Biochemist: The target is a tetratricopeptide repeat protein from Providencia.

Target sequence: MKRVLMIGILTSLLSGCYESEVPCDVSDKLLCIYAENGITKSQIELAAIYYEGDYSKPDYNKAFYWGEKAALSGDVDAQTMIGEMYYRGKGVEQDYSKAFHWFTEADKQGDDFAKEMLGVMYYDGRGVDENETLAYEYFKKACEAGRPFSCSRYNDSKEINLK

Starting minibinder: MSEKKRERLRRLRRMIRAMIREGYGDDEDSDEIWAILSADEPELVEFAKKLLKQGDGAPWMKRRLQKYLDDLQK

Computed backbone of the complex, before any changes:
């Protein structure tokens, strides 16, 4: 019993020191190697595979793990993915303040989905104080970038669309 | 049909299902969801093109849907 306990304690300490190890169990072993070595494009690709659920149901925990790494490296697709995962509580506890942070980072890179989500968050007061004026400014920008939902929210006044 | 083509169709079907999960297909579109689960290749391709044309959804999902469509042509 004492030897088993000591081995278990040592294994736990080593695991804690190497917390970054989430198994990469997709069939593309080269993708796993690149993602484990910090290649951002491989990390977001891996996150997307777990998000869509390759041959099985989605693994949102693994999608979040790999997506967060890519988002921290500045990948805009990962930033919108992680922002939405915080917004909905997918693979991570729901947190509107963190969702707002990640959508703000993606918006700085020109992402039109992020603009739309910031509009929603200001409209509903989620993660930020409610601000209807700013919400409609975001919806206008997203509509101009081609987001139909945002055009609907802004009450699209382009008369060409009404003809 | 080759095993590679069957795998590409599975990927397309899974991507369509993922996009419906995110809100493209609402409860009123249950017939479309059922059609996707049982559809042959021409119907799947047509539905995927419809999703891309509608313009909603996260850009990363739309890019992956387009990639899976392109892969079927090879």
């Amino acid at each position: 019993m004492k030897r088993v306990l000591m081995i278990g304690i040592l294994t736990s300490l080593l695991s804690g020191c190497y917390e970054s190890e989430v198994p990469c169990d997709v069939s593309d072993k080269l993708l796993c190697i690149y993602a484990e070595n910090g290649i951002t494009k491989s990390q977001i690709e891996l996150a997307a595979i777990y998000y869509e659920g390759d041959y099985s149901k989605p693994d949102y925990n693994k999608a979040f793990y790999w997506g967060e790494k890519a988002a921290l490296s500045g990948d805009v697709d990962a930033q919108t993915m992680i922002g939405e995962m915080y917004y909905r509580g997918k693979g991570v506890e729901q947190d509107y303040s963190k969702a707002f942070h990640w959508f703000t980072e993606a918006d700085k890179q020109g992402d039109d989905f992020a603009k739309e989500m910031l509009g929603v968050m200001y409209y509903d007061g989620r993660g930020v104080d409610e601000n209807e004026t700013l919400a409609y400014e975001y919806f206008k920008k997203a509509c101009e970038a081609g987001r139909p939902f945002s055009c609907s929210r802004y009450n699209d006044s382009k008369e060409i669309n009404l003809k | 049909m080759s095993e590679k083509k069957r795998e590409r169709l599975r990927r397309l079907r899974r991507m369509i299902r993922a996009m419906i999960r995110e809100g493209y297909g609402d409860d009123e579109d249950s017939d479309e969801i059922w059609a996707i689960l049982s559809a042959d290749e021409p119907e799947l391709v047509e539905f995927a093109k419809k999703l891309l044309k509608q313009g909603d959804g996260a850009p990363w999902m739309k890019r992956r849907l387009q990639k899976y469509l392109d892969d079927l042509q090879k």

Structural biologist: All the structures and outcomes here are computed predictions, untested by experiment.

Biochemist: How is the binder mutation A18->Y expected to compare with the start?

Structural biologist: A18, in helix 1, rests against target E52. Binding is predicted to be greatly impaired, and the variant has no reliable bound position. An aromatic ring probably needs more room than this spot offers.

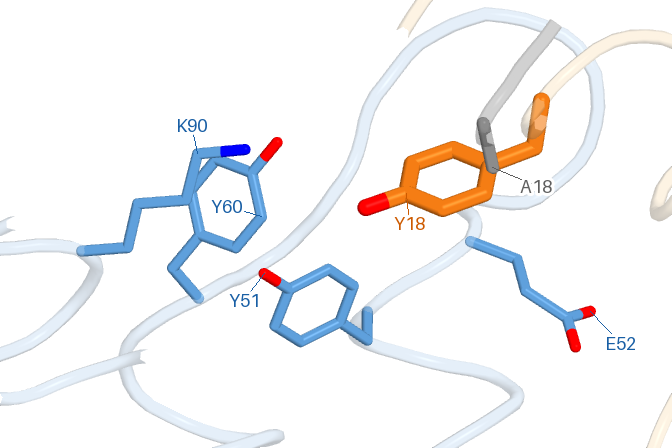
A18->Y, with the old side chain gray, the new one orange, and target Y51, E52, Y60 and K90 blue. These views use one predicted model apiece and draw its polar contacts as dashes; only those that persist from model to model count as bonds in the text.

Biochemist: Is R21->Y an upgrade?

Structural biologist: R21, also in helix 1, lies against target P58 and hydrogen-bonds to target Y60 and the Y51 backbone. The prediction is a downgrade, with the binder's placement uncertain. Tyrosine presumably cannot match arginine's flexible reach and multiple hydrogen-bond donors.

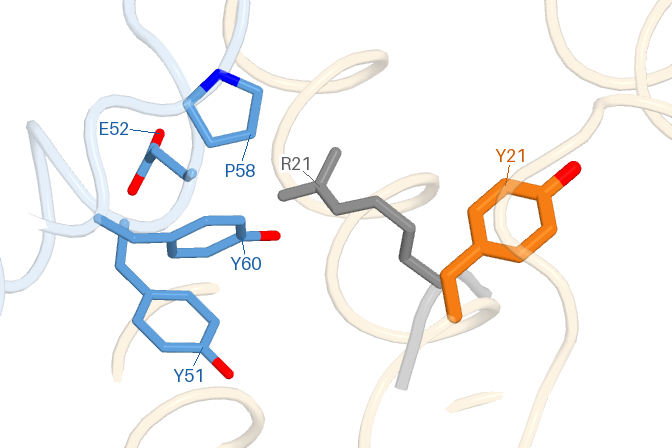
R21->Y, overlaid on the earlier design's pose, with target Y51, E52, P58 and Y60.

Biochemist: Does the A58->M variant hold on to the target more tightly?

Structural biologist: A58 sits in the loop before helix 4, touching target F113. The modelled grip loosens sharply, and no convincing complex emerges. Methionine may be too long to fit against that ring.

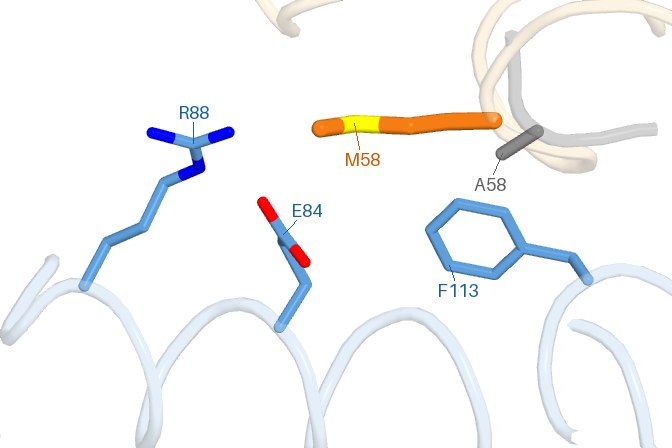
A58->M with target E84, R88 and F113.

Biochemist: Would E22->D, Q54->E and W60->F together mature affinity?

Structural biologist: E22, in helix 1, touches and hydrogen-bonds to target Y51 and forms salt bridges with target R88 and K90. Q54, in helix 3, grazes target P148. W60, in helix 4, nestles against target A48, Y51, D77 and M81. Predicted affinity erodes, so the starting design stays. The bound geometry is unclear. Shrinking the tryptophan could cost packing, but I cannot separate the three effects.

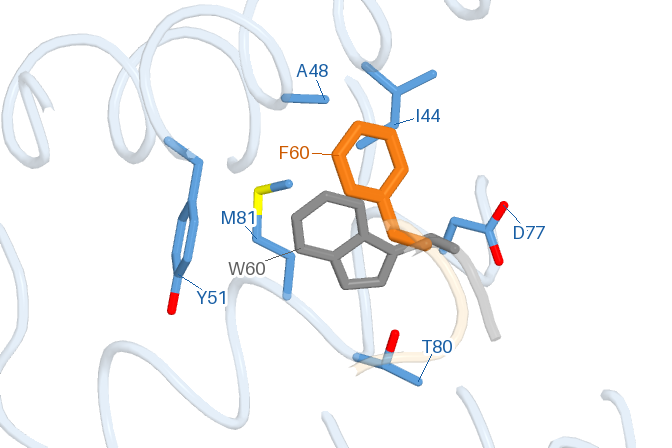
W60->F, overlaid on the earlier design's pose, with target A48, Y51, D77 and M81.

Biochemist: What is the expected outcome of A58->P?

Structural biologist: This is again the loop alanine against target F113. Predicted binding improves, making this the best design so far. Proline keeps that contact, while new hydrogen bonds join binder E22 to target Y60 and binder Y24 to target R88. Unlike methionine, proline is compact and restricts the backbone, so it may steady the loop without crowding it.

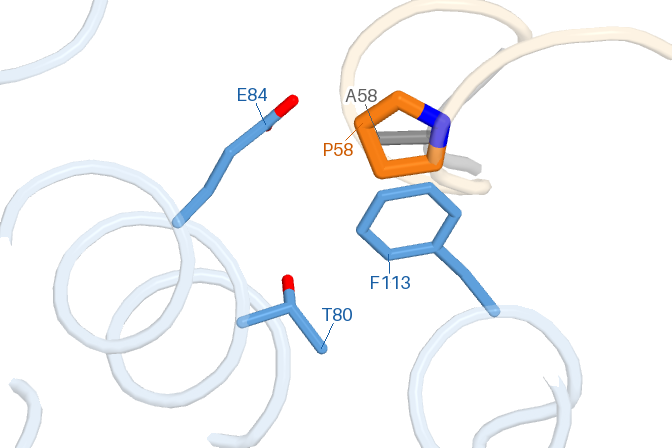
A58->P with target T80, E84 and F113.

Biochemist: Is adding P59->S an upgrade?

Structural biologist: P59 begins helix 4 and now leans on target D111. It is predicted to be more of a sidegrade, so proline stays. Serine hydrogen-bonds to target D111, D112 and the F113 backbone, and gains elsewhere include a salt bridge from binder R63 to target D111. These bonds may only repay the cost of displacing water and losing proline's rigidity.

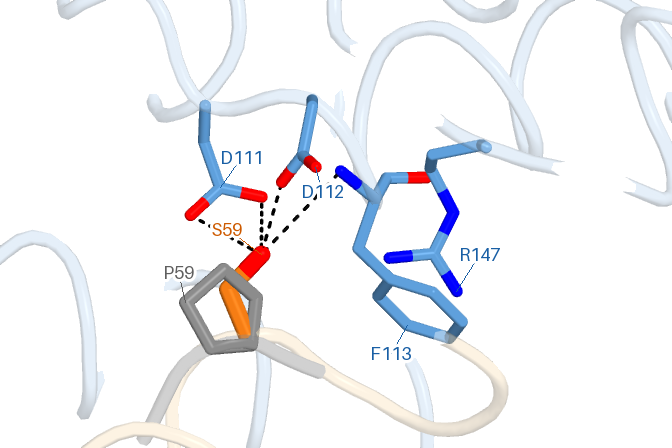
P59->S with target D111, D112, F113 and R147.

Biochemist: Does E22->D by itself give a tighter hold?

Structural biologist: Binder E22 hydrogen-bonds to target Y51 and Y60 and pairs with target R88 and K90, but lies near the target's negative E84. The modelled hold tightens, and the mutation is carried forward. Aspartate keeps the Y51 and K90 interactions, loses the Y60 bond, and trades the R88 salt bridge for packing, with E84 still close. Binder Y24 now reaches target F113, and binder M61 reaches target Y51. The shorter acid may let its neighbors settle closer.

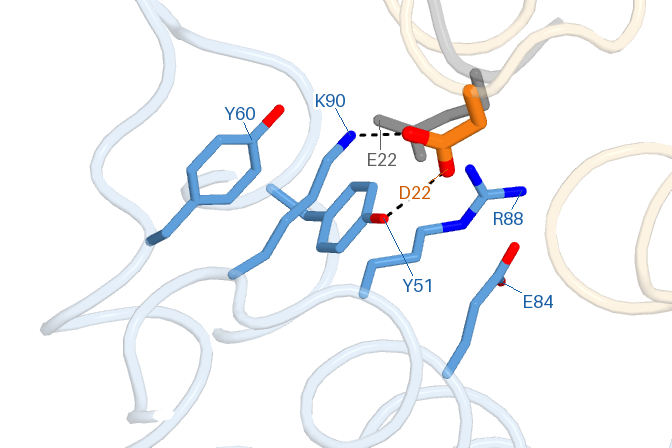
E22->D with target Y51, Y60, E84, R88 and K90.

Biochemist: Would R14->K, R21->F and R64->M count as affinity-maturing?

Structural biologist: R14, in helix 1, forms a salt bridge with target E52. R21 hydrogen-bonds to target Y60 and the Y51 and E52 backbones. R64, in helix 4, pairs with target E45 and E52. Computed affinity erodes badly. Lysine touches target E52 and G53 and bonds to the S56 backbone, phenylalanine finds no lasting partner, and methionine keeps only a contact with target A48. Losing the arginines' salt bridges and hydrogen bonds probably hurts, though each mutation's share is unknown.

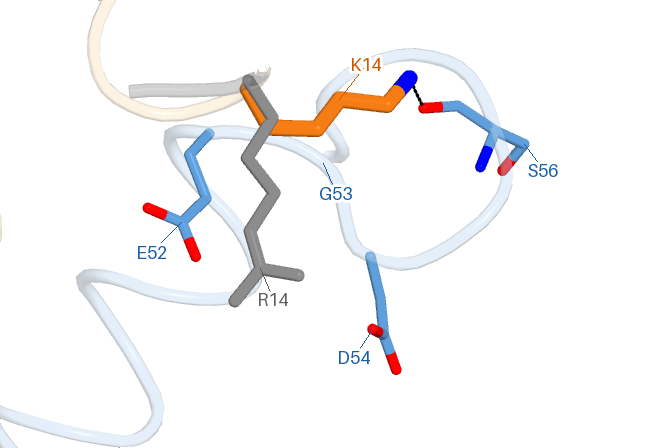
R14->K with target E52, G53, D54 and S56.

Biochemist: How should R10->P, D22->E and Y24->G compare with the best design so far?

Structural biologist: R10, in helix 1, has no stable target contact, and D22 engages target Y51, R88 and K90. Y24, in the following loop, hydrogen-bonds to target E84 and R88 and rests on target F113. Binding is expected to be much weaker. Proline touches target Y55 and glutamate regains the R88 salt bridge, but glycine loses tyrosine's contacts. Binder G57 and P58 also let go of target R147 and F113. The missing ring, a proline within a helix and the reversal of a helpful mutation could all contribute.

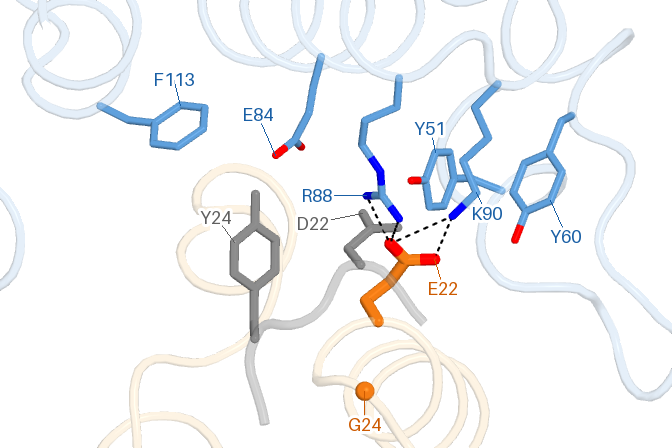
D22->E and Y24->G with target Y51, E84, R88, K90 and F113.

Biochemist: Is the combination of M15->V, D31->R and L72->V an upgrade?

Structural biologist: M15, in helix 1, touches target E52, while D31 in helix 2 and L72 in helix 4 make no persistent contact. It is a predicted upgrade, and all three are kept. V15 still meets E52, and the other two remain off the interface. Binder A18 gains contact with E52 as binder Y68 loses its hydrogen bond and packing there. The contacts don't clearly explain the gain.

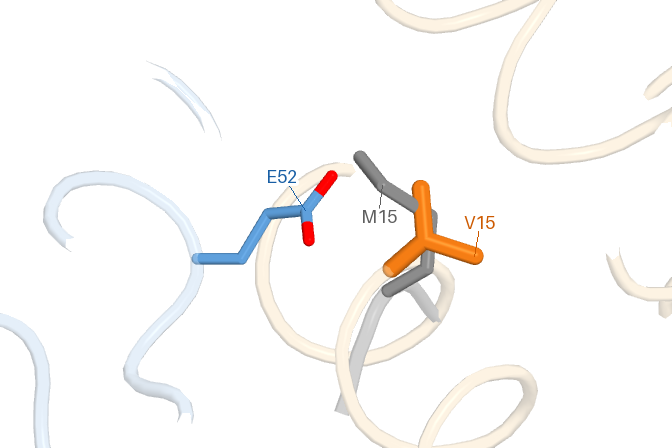
M15->V with target E52.

Biochemist: Does the Y68->H variant hold on more tightly?

Structural biologist: Y68, in helix 4, now only brushes target E52. The predicted grip loosens greatly, leaving no dependable pose. So faint a contact doesn't account for that; perhaps tyrosine supports the binder's own fold.

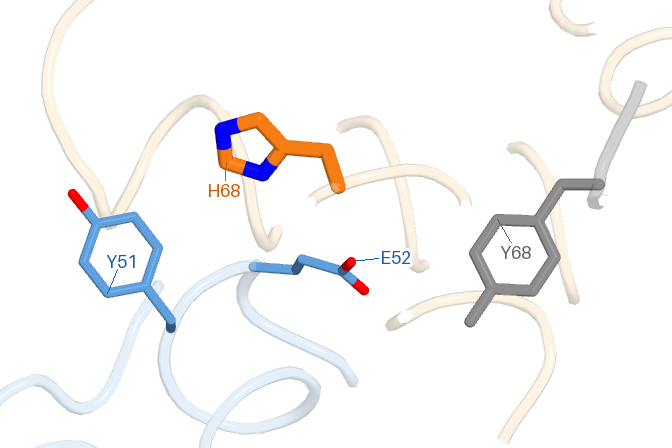
Y68->H, overlaid on the earlier design's pose, with target Y51 and E52.

Biochemist: Would Y24->I mature affinity?

Structural biologist: This loop tyrosine bonds to target E84 and R88 and lies against target F113. Predicted affinity falls steeply, and the binder cannot be placed with confidence. Isoleucine is hydrophobic but has neither the flat ring nor the hydroxyl, which suggests that this site needs more than a greasy side chain.

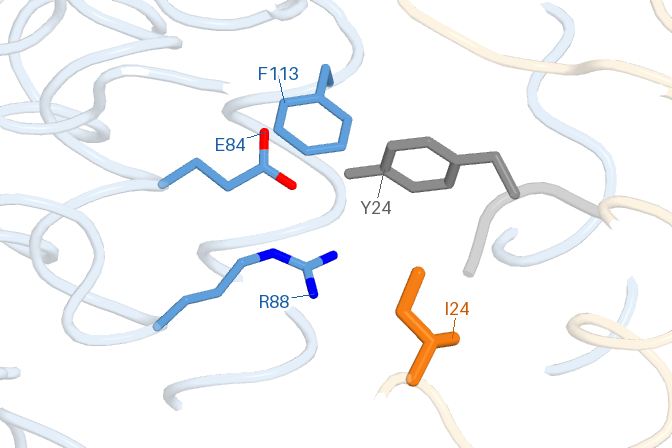
Y24->I, overlaid on the earlier design's pose, with target E84, R88 and F113.

Biochemist: What binding outcome is expected for R14->M?

Structural biologist: Binder R14 now lies along target E52, G53 and D54, forming salt bridges with both acids. Predicted binding is comparable, so arginine stays. Methionine merely skims E52 and G53, while binder R17 gains a hydrogen bond to the E52 backbone. That may compensate, or the salt bridges may be worth little in competition with water.

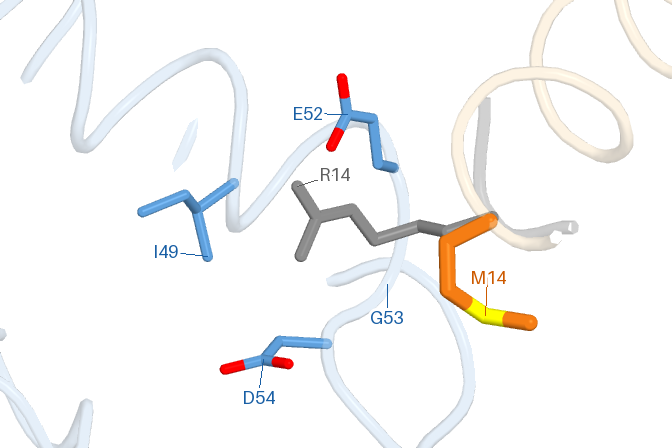
R14->M with target I49, E52, G53 and D54.

Biochemist: Is G55->D an upgrade?

Structural biologist: G55, in the loop after helix 3, makes glancing contact with target R147 and P148. This is a predicted downgrade. Aspartate settles against P148 and binder P59 meets target F113, but binder D22 loses its packing against target R88. The loop may depend on glycine's backbone freedom.

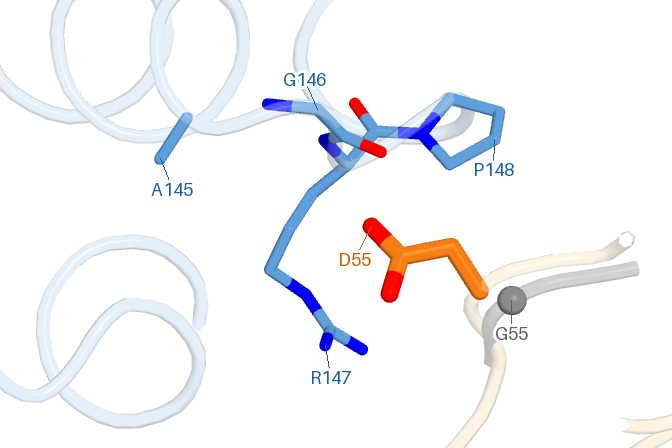
G55->D with target A145, G146, R147 and P148.

Biochemist: Does a variant with G25->P, D29->A and G57->A grip more tightly?

Structural biologist: G25, in a loop, and D29, in helix 2, have no consistent target partner. G57, in the loop before helix 4, hydrogen-bonds through its backbone to target R147. The modelled grip is far looser, with no trustworthy bound arrangement. Replacing either glycine could distort a loop, but no single mutation can be blamed.

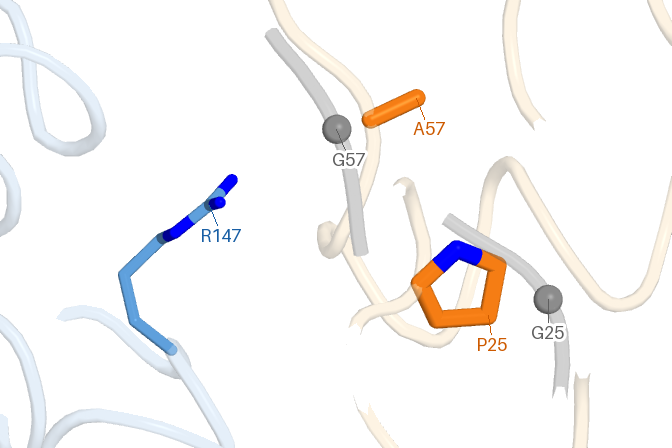
G57->A and G25->P with target R147.

Biochemist: Would R21->W be an affinity-maturing change?

Structural biologist: Binder R21 still touches target P58 and bonds to target Y60 and the Y51 backbone, although it sits near the target's positive K90. Expected affinity erodes severely. Tryptophan manages only a faint contact with K90. As with tyrosine here, a ring seems unable to replace arginine's hydrogen bonds, even though it removes a possible repulsion.

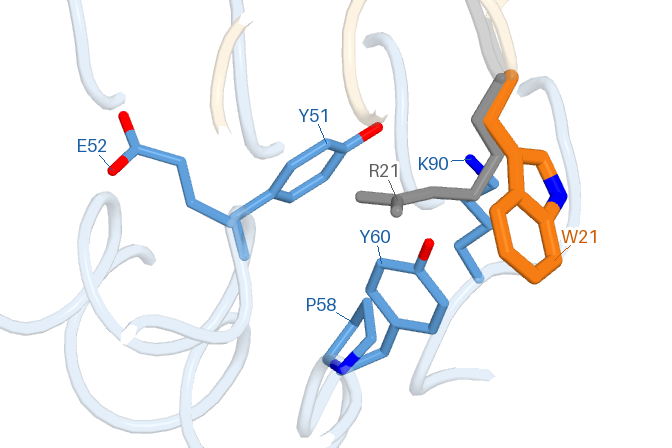
R21->W with target Y51, E52, P58, Y60 and K90.

Biochemist: Which design is best overall?

Structural biologist: The one carrying M15->V, E22->D, D31->R, A58->P and L72->V. It is predicted to bind far better than the start, with a confidently modelled interface.

Its sequence is: MSEKKRERLRRLRRVIRAMIRDGYGDDEDSREIWAILSADEPELVEFAKKLLKQGDGPPWMKRRLQKYLDDVQK

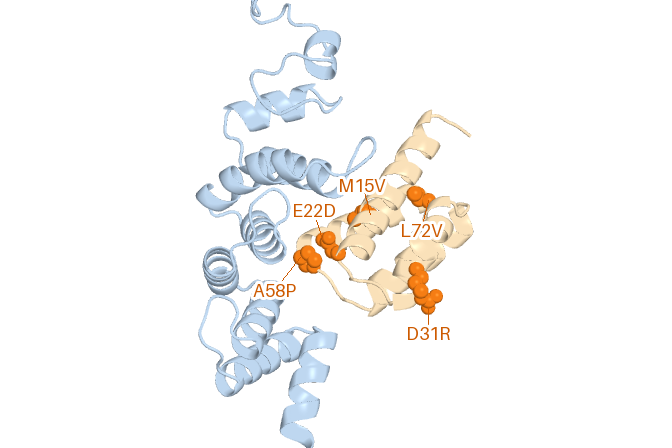
The final complex, with the target pale blue, the binder pale orange, and side chains that differ from the start as orange spheres.

Biochemist: What does this target want from a binder?

Structural biologist: The predictions favor aromatic packing surrounded by well-placed polar groups. On helix 4, binder W60 covers target A48, Y51, D77 and M81, with binder M61 also against Y51. Binder R63 pairs with target D77, and binder R64 with target E45 and E52. None of these is mutated alone, so the case for them rests mainly on their contacts.

Single mutations give firmer support to arginine at binder position 21, for hydrogen bonds to target Y51 and Y60, and to the shorter acid, aspartate, at 22, beside target R88 and K90. They also favor tyrosine at 24, linking target E84, R88 and F113, and a compact proline at 58 against F113. Binder positions 14 and 59 appear more tolerant.

The predictions argue against bulky side chains at binder positions 18 and 58, aromatic rings at 21, and aspartate at 55. They also suggest caution with the loop glycines at 25 and 57, and with binder Y68, which seems to matter despite hardly meeting the target.